Our target is the NTR domain of mouse metalloproteinase inhibitor 1: CSCAPPHPQTAFCNSDLVIRAKFMGSPEINETTLYQRYKIKMTKMLKGFKAVGNAADIRYAYTPVMESLCGYAHKSQNRSEEFLITGRLRNGNLHISACSFLVPWRTLSPAQQRAFSKTYSAGC

Our starting binder is a nanobody, numbered sequentially along its chain: QLQLVESGGGLVQAGGSMRLSCAASRNIINFAVGWHRQAPGKQRELVAKIEDTTTYYADSVKGRFTISRDNTKNTVYLQMNSLKVEDTAVYYCAAFDRDTFEAYWGQGTQVTVSS

Here is the predicted structure of the unmutated complex.
């Protein structure tokens, strides 16, 4: 998959959902659709309230199985680690890819953490 | 929605050539597009892909297969030369929309290489 990582501001603005969440294990593969889904535990929604509602609980992140179709492959085995996840909504489901801005929350600077929490929304 | 329709498959003798076509129902300029294949009892595997002008080929087909794209016809081609019995499979066209994160598959076309 050939894509450049997006600028954080651009990623926030172009995504339907921006959340903080933990990955809860190996993905479930659907061999018919060739999508897989990671079970996630969302800890905070930063964008997407109008599309899914304030009470929504995003439990899965869907991605193609195959890397050739830009499927995201989660590498960390640390189920306690919180990630910033950006993605698109399709039929109410969160879709992510290798092209998503998707990084451990701890790797963001304090300024970037504040920006994802409040200031990026003003710059769309 | 995007529809993909493969054509050009069939029976060919080893050492022969065949060209597959994948016609898309709309513009796929910004898509990652590729050919995959699945032999009986095996997992589906990438054969070749094209993103913009960049191409990739699986080692097993490198030098024998060529992927190309005609954006005016919304069509992607796979030229297969020096075919081997091991190339026998159902060949699938696939496309990924890099904007919406949606993947699309064709129905597949059978390629059978006889010795």
């Amino acid at each position: 998959c050939s894509c450049a990582p997006p600028h954080p501001q651009t990623a926030f603005c172009n995504s339907d959902l921006v959340i903080r969440a933990k990955f809860m294990g190996s993905p479930e593969i659907n061999e018919t659709t060739l999508y897989q889904r990671y079970k996630i535990k969302m800890t905070k929604m930063l964008k997407g309230f109008k599309a899914v509602g304030n009470a929504a609980d995003i439990r899965y992140a869907y991605t193609p199985v195959m890397e050739s179709l830009c499927g995201y492959a989660h590498k960390s085995q640390n189920r306690s680690e919180e990630f910033l996840i950006t993605g698109r909504l399709r039929n109410g489901n969160l879709h992510i890819s290798a092209c998503s801005f998707l990084v451990p929350w701890r790797t963001l600077s304090p300024a970037q953490q504040r920006a994802f929490s409040k200031t990026y929304s003003a710059g769309c | 929605q995007l529809q993909l329709v493969e054509s050009g498959g069939g029976l060919v003798q080893a050492g022969g050539s065949m060209r597959l076509s994948c016609a898309a129902s709309r513009n796929i300029i910004n898509f990652a597009v590729g050919w995959h294949r699945q032999a009986p009892g095996k997992q589906r595997e990438l054969v070749a892909k094209i993103e913009d002008t960049t191409t990739y080929y699986a080692d097993s087909v490198k030098g024998r297969f060529t992927i190309s794209r005609d954006n005016t016809k919304n069509t992607v081609y796979l030229q297969m030369n020096s075919l081997k019995v091991e190339d026998t499979a159902v060949y699938y066209c696939a496309a990924f929309d890099r904007d919406t994160f949606e993947a699309y598959w064709g129905q597949g076309t059978q390629v059978t290489v006889s010795s």

Every structure here is a prediction, and every effect on binding is judged from the computed interface rather than measured.

We begin with A95->I + T100->E, both in the binder's CDR3 loop. A95 only grazes target L69, and T100 only grazes target R88. For this pair, predicted binding is far lower. The variant has no reliable pose, so we have no new contacts to read. The bulkier isoleucine may disturb the base of the loop, but we cannot separate the two mutations. The starting design remains our template, the best design so far, on which each trial is built.

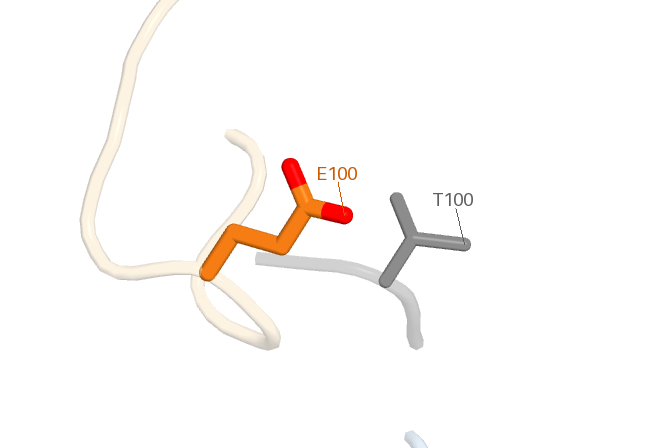
Here is T100->E, with the old binder laid onto the new pose and no target residue near enough to draw; close-ups show old side chains in gray, new ones in orange and target residues in blue. Throughout, dashed lines are the polar contacts of just the one model drawn; only those that persist from model to model count as bonds in the text.

Next comes R98->K + F101->Y, also in CDR3. R98 hydrogen-bonds to the backbone of target S2, while F101 lies against target R88, H95, I96, S97 and S100. Relative to the template, this makes a far better predicted binder, and we carry both mutations forward. K98 keeps the bond to S2. Y101 covers much the same patch, reaches target G87, and hydrogen-bonds to target S100 and, through its backbone, to target R90. Tyrosine plausibly suits this polar surface by keeping the ring and adding a hydroxyl, though the lysine may share the credit.

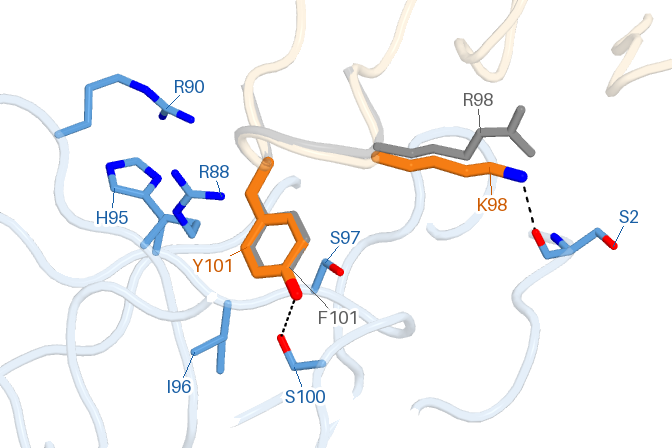
We see R98->K + F101->Y with target S2, R88, R90, H95, I96, S97 and S100.

Now take F96->I + T100->D. In CDR3, F96 rests on target P64, L69, C70 and S97, and the backbone of T100 hydrogen-bonds to target R90. With these in place, the binder is expected to hold the target far more loosely, so we keep the template. No dependable complex emerges. Isoleucine is hydrophobic too, but may fail to span the patch that the flat ring covers, and the aspartate could also contribute.

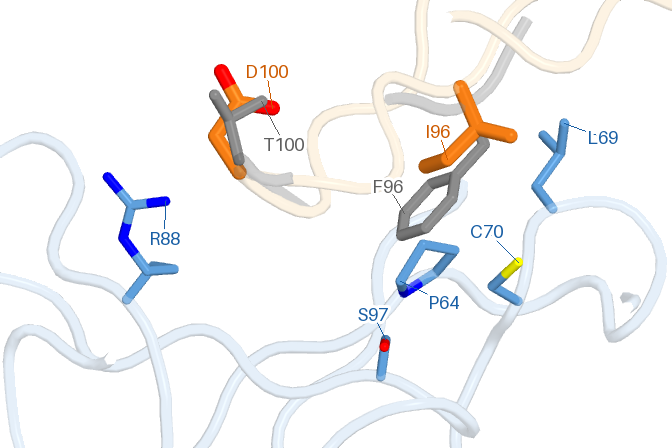
F96->I + T100->D appears beside target P64, L69, C70, R88 and S97.

The next trial is K98->H + T100->E. K98 bonds to the backbone of target S2, and T100 uses its own backbone to bond to target R90. Of the two designs, the better predicted binder is the template, by far. E100 forms salt bridges with target R88 and R90, but H98 merely brushes target C1, C70 and C99. Binder Y101 also loses its bond to target S100, and binder E51 its packing against target C1. So attractive new charge pairs can come with an overall loss, perhaps because the loop shifts.

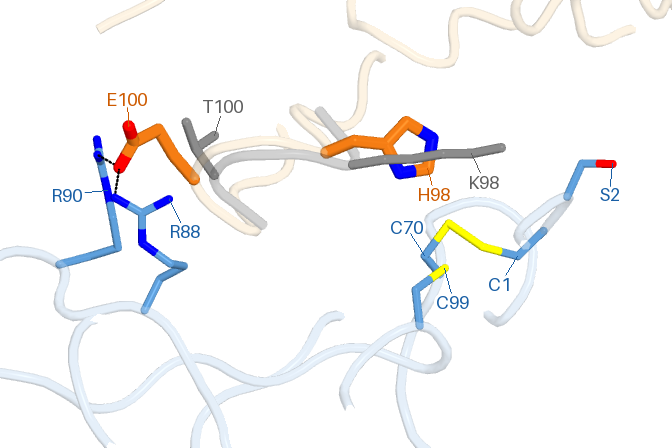
This is K98->H + T100->E among target C1, S2, C70, R88, R90 and C99.

What about A95->Y + K98->N? A95 scarcely meets target L69, and K98 has its bond to target S2. Computed binding is much lower, and the template stands. The variant cannot be placed on the target with any certainty. We have again enlarged position 95, which hints at limited room there, although the asparagine clouds that reading.

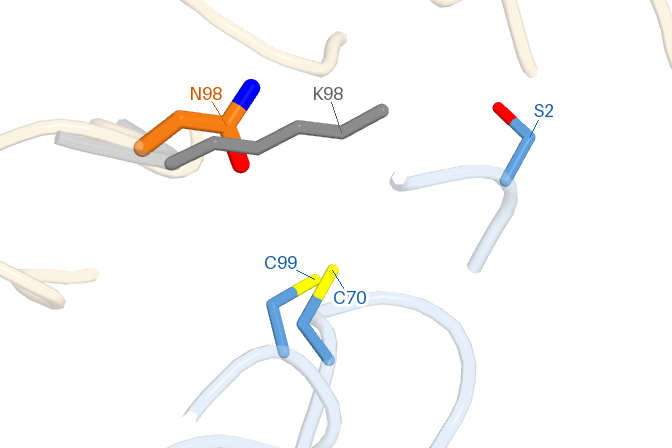
K98->N is shown with target S2, C70 and C99.

We turn to Y101->H + E102->Q in CDR3. Y101 covers target G87, R88 and H95 through S97, while E102 forms a salt bridge with target R90. Compared with the template, this is a far poorer binder in prediction, and we drop it. H101 hydrogen-bonds to target S97 and S100 and touches target C99, but leaves much of the tyrosine's patch uncovered. Q102 hardly reaches target Y35 or R90. The smaller ring, the lost charge or both could be responsible.

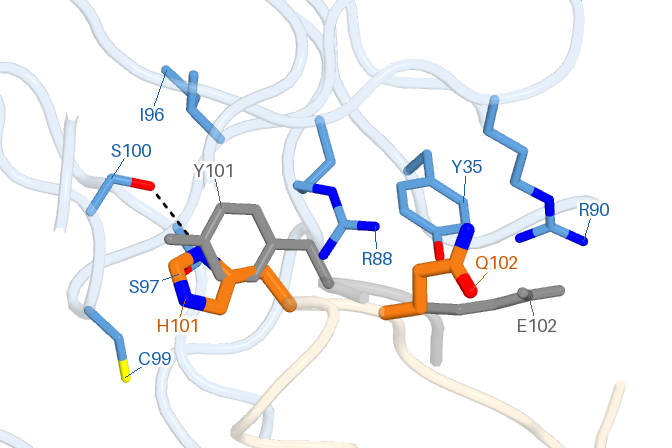
Here Y101->H + E102->Q is drawn with target Y35, R88, R90, I96, S97, C99 and S100.

Consider A94->L + Y101->E. A94, at the start of CDR3, sits against target L69, and Y101 lies across the target patch around H95. Once these are made, modelled binding is far looser, so neither is kept. There is no trustworthy pose to inspect. Leucine may crowd a spot that alanine already fills, and glutamate offers no broad ring face, even with target arginines nearby.

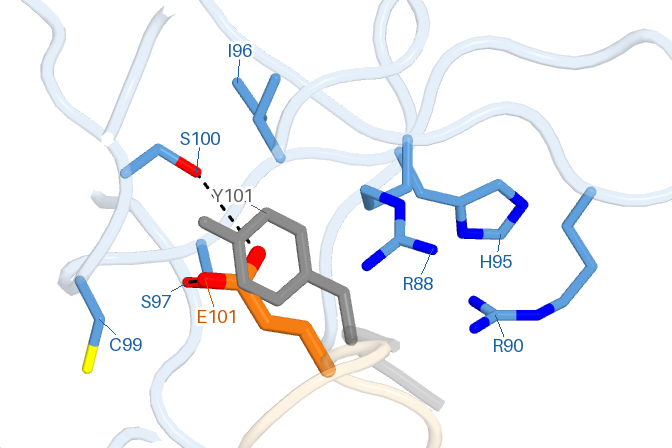
We see Y101->E with target R88, R90, H95, I96, S97, C99 and S100.

Next is T53->G + D99->R. T53, in CDR2, has no lasting target contact, and the backbone of D99, in CDR3, hydrogen-bonds to target R88. Between template and variant, the predictions slightly favor the variant, which becomes our template. G53 makes no steady contact either, and R99 only skims R88. The contacts do not explain this small gain.

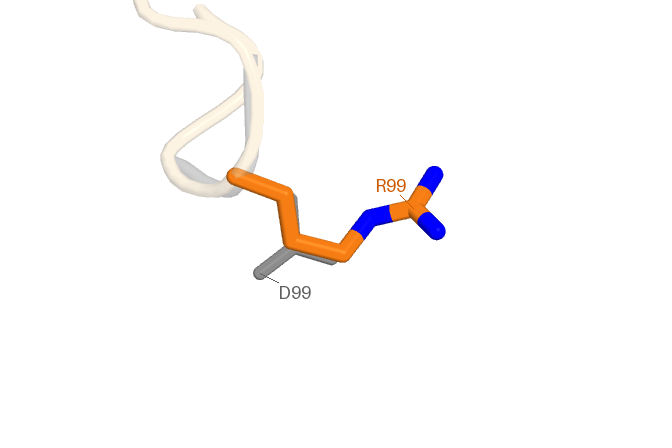
D99->R is shown with no target residue close enough to draw.

Now we have F96->V + Y101->E. F96 presses on target P64, L69 and C70, while Y101 covers its usual patch and bonds to target S100. For these mutations, expected binding is far lower, and we leave them behind. The prediction settles on no convincing complex. Removing both rings probably strips away much of the loop's packing, though we cannot apportion the loss.

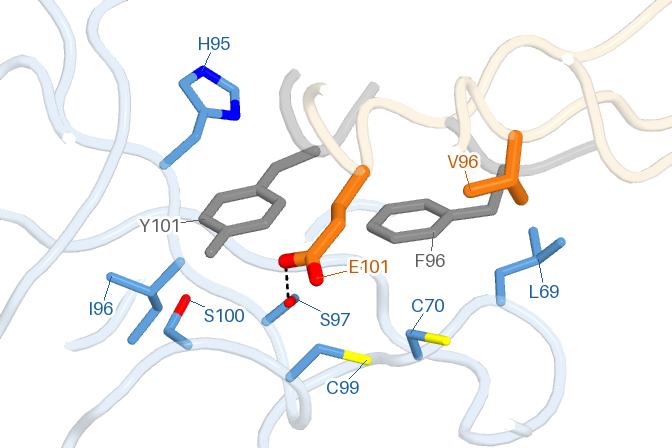
F96->V + Y101->E appears with target L69, C70, H95, I96, S97, C99 and S100.

Our next trial is E51->W + A103->G. E51, in CDR2, touches target C1 and S2 and bonds to the S2 backbone. The backbone of A103, in CDR3, bonds to target Y35. Against the template, the pair makes a much poorer predicted binder and is discarded. With no reliable pose, we can only infer why. Glutamate may complement the amino terminus at C1 where tryptophan would crowd it, and glycine may make CDR3 too flexible.

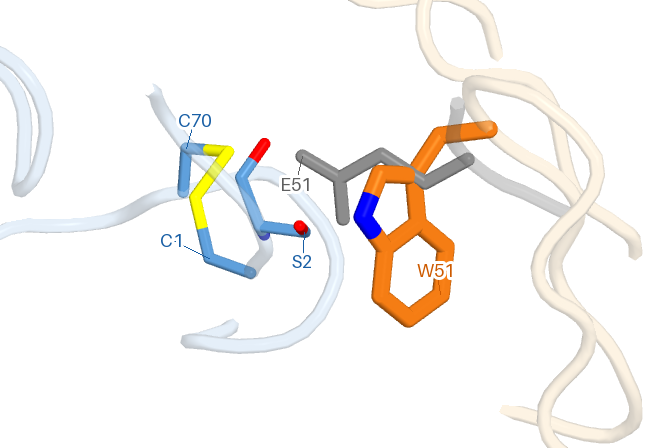
This is E51->W beside target C1, S2 and C70.

Take D52->G + K98->P. D52, in CDR2, just brushes target S2, and K98 bonds to that residue's backbone. With both changed, the binder is predicted to bind about as before, and the template stays. Neither new residue holds a steady contact. Binder E51 loses target C1 and swaps its bond to the S2 backbone for one to the side chain, while binder T100 gains packing against target R90. Such adjustments may compensate, so the bond from position 98 looks dispensable here.

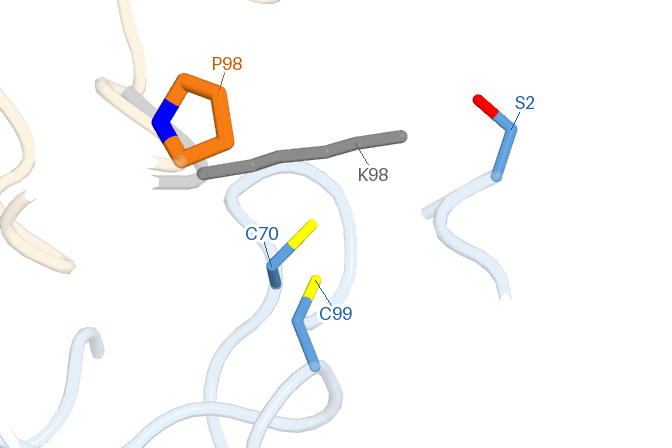
K98->P is drawn with target S2, C70 and C99.

Then comes E51->K + A95->K. E51 lies against target C1 and S2, and A95 grazes target L69. Of the two designs, the template is by far the better computed binder. The variant finds no well-defined position. Reversing the charge near the target's amino terminus could be repulsive, and a long lysine may not fit at 95.

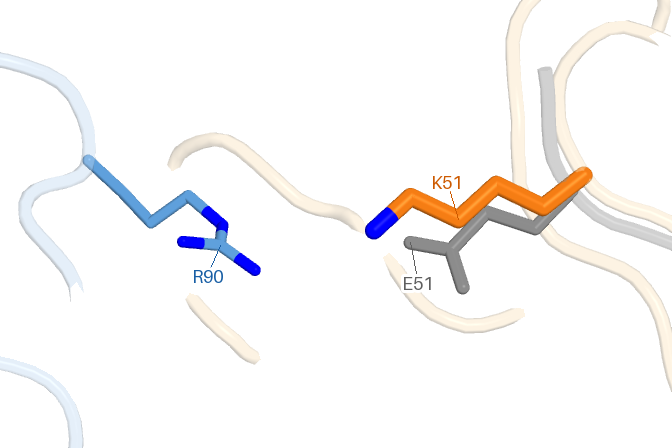
We see E51->K and target R90, with the old binder laid onto the new pose.

Within CDR2, we next have K49->A + E51->I. K49 lightly touches target C1 and S68, while E51 contacts target C1 and S2. Predicted binding is far lower, leaving the template unchanged, and no credible pose is available. Isoleucine cannot make the glutamate's side-chain hydrogen bond, which fits the other replacements at 51, but losing the lysine may matter too.

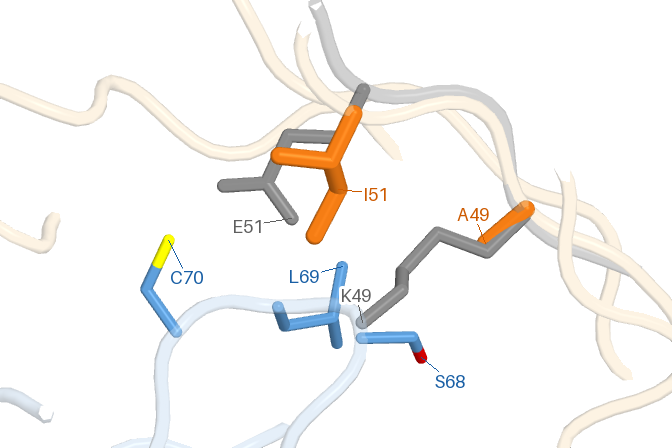
K49->A + E51->I appears with target S68, L69 and C70, the old binder overlaid on the new pose.

Now look at A32->V + T54->S, in CDR1 and CDR2 respectively. Neither old residue has a steady target contact. Relative to the template, this makes a better predicted binder, and we adopt both mutations. V32 just reaches target S68 and C70, S54 still has no lasting contact, and binder framework residue H36 gains packing against target L69. Valine may fill a little spare room and settle its neighbors, though its effect is not isolated.

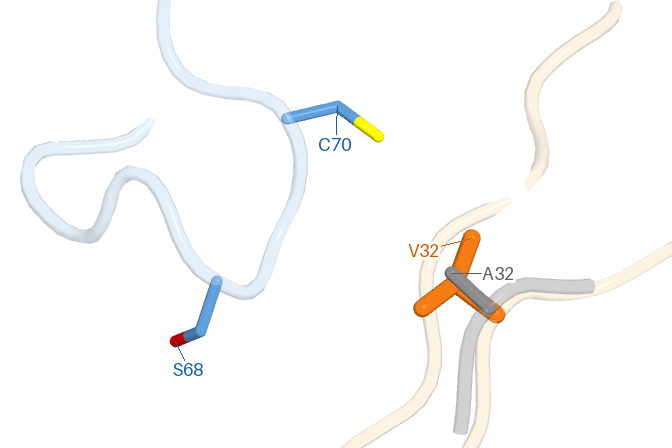
Here is A32->V with target S68 and C70.

Back in CDR3, we try R99->T + E102->Q. R99 skims target R88, and E102 now rests on target R90 without a salt bridge. Once these are in, modelled binding is about as tight as before, so we retain the template. T99 likewise skims R88. Q102 keeps the packing and hydrogen-bonds to target R90 and H95, and binder Q1 also engages R90, while both CDR3 rings at 96 and 101 lose a little contact. A negative charge at 102 therefore seems optional, which points suspicion at the histidine in Y101->H + E102->Q.

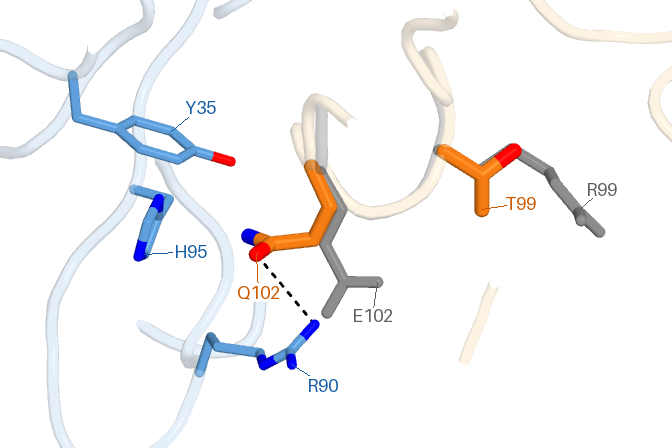
R99->T + E102->Q is shown beside target Y35, R90 and H95.

What happens with K49->H + F96->S? K49 brushes target C1 and S68, and F96 covers target P64, L69, C70 and S97. Of template and variant, the far better predicted binder is the template. The variant's placement is too uncertain to read. A small polar serine probably leaves that largely hydrophobic patch bare, although the histidine's share is unknown.

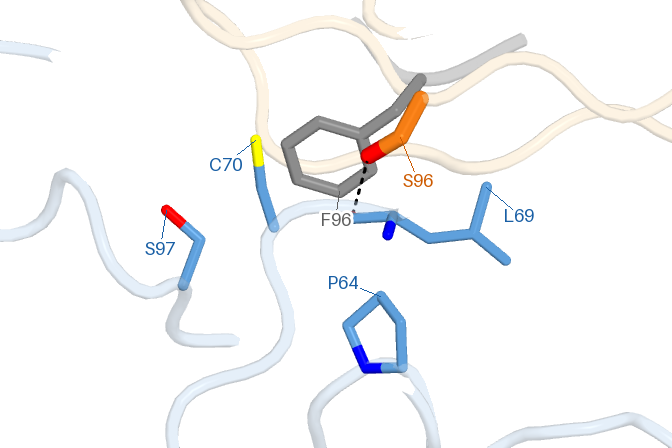
We see F96->S with target P64, L69, C70 and S97.

Next is K98->S + R99->Q. K98 bonds to the backbone of target S2 and leans on target C99, while binder R99 hardly touches target R88. For this pair, computed binding is lower, and we keep the template. S98 has no steady contact, and Q99 bonds through its backbone to R88. Binder E51 loses target C1, and binder Y101 loses target G87. Since proline was tolerated at 98 in another pairing, the missing lysine contacts are at best a partial explanation.

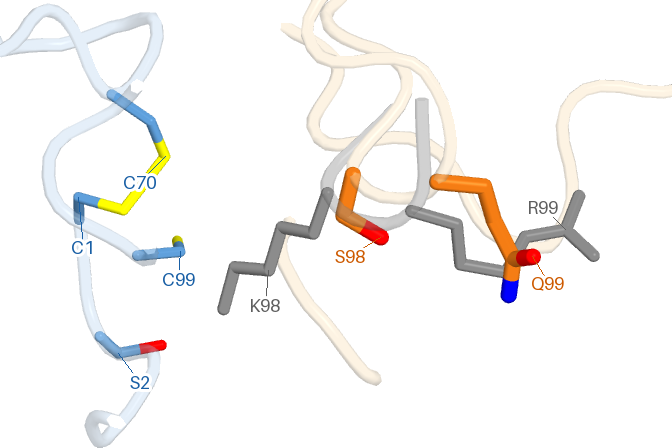
K98->S + R99->Q is drawn with target C1, S2, C70 and C99.

Now consider Y101->M + A103->V. Y101 spreads over target G87, R88, H95, I96, S97 and S100, and the backbone of A103 bonds to target Y35. Relative to the template, the result is a far poorer predicted binder, which we set aside. V103 keeps that bond and adds packing against target Y35, P64 and L69. M101 gains a backbone bond to target R90 but covers only R88, H95 and S97, and binder R99 comes close to the like-charged R88. The lost ring and that repulsion may outweigh the additions, or valine may itself displace the loop.

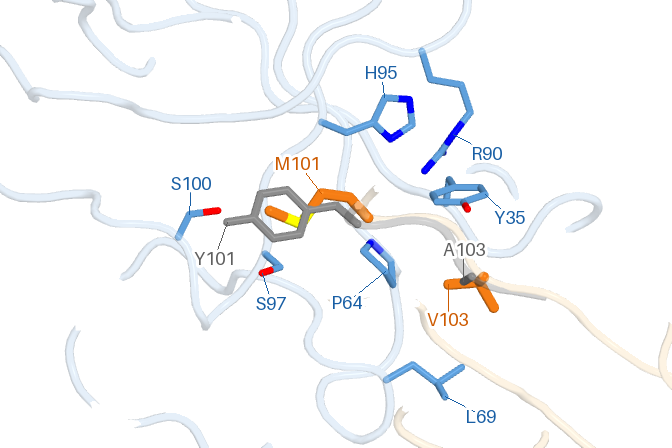
This is Y101->M + A103->V with target Y35, P64, L69, R90, H95, S97 and S100.

The best design overall carries A32->V + T53->G + T54->S + R98->K + D99->R + F101->Y. Its interface is confidently modelled, and it is predicted to bind far better than the start.

Here is its sequence: QLQLVESGGGLVQAGGSMRLSCAASRNIINFVVGWHRQAPGKQRELVAKIEDGSTYYADSVKGRFTISRDNTKNTVYLQMNSLKVEDTAVYYCAAFDKRTYEAYWGQGTQVTVSS

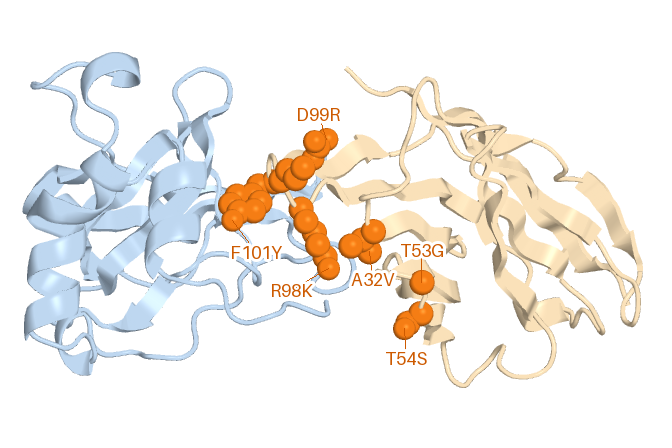
The whole final complex shows the target in pale blue, the binder in pale orange, and the side chains that differ from the start as orange spheres.

So what does this target want? Because the mutations came in pairs, preferences at single positions are inferences. Above all, the predictions favor two large aromatic side chains in CDR3: phenylalanine at 96, against target P64, L69, C70 and S97, and tyrosine at 101, across the target surface around R88, H95 and S100. They also favor glutamate at binder position 51, beside target C1 and S2.

Around these, the favored design keeps small alanines at 94, 95 and 103, the last bonding through its backbone to target Y35. Lysine at 98 reaches target S2 and C99, and valine suits 32. Binder framework residues H36, R44, L46 and W105 together cover target L34, M66, S68 and L69, though none was varied. There appears to be more freedom at binder positions 52 to 54 and 99, and 102 can meet target R90 with glutamate or glutamine.

The predictions disfavor shrinking either ring, replacing E51 or adding bulk at 94 and 95. Every variant with an acidic residue at binder position 100 also fares poorly, so they favor preserving the aromatic packing over chasing extra salt bridges to the target's arginines.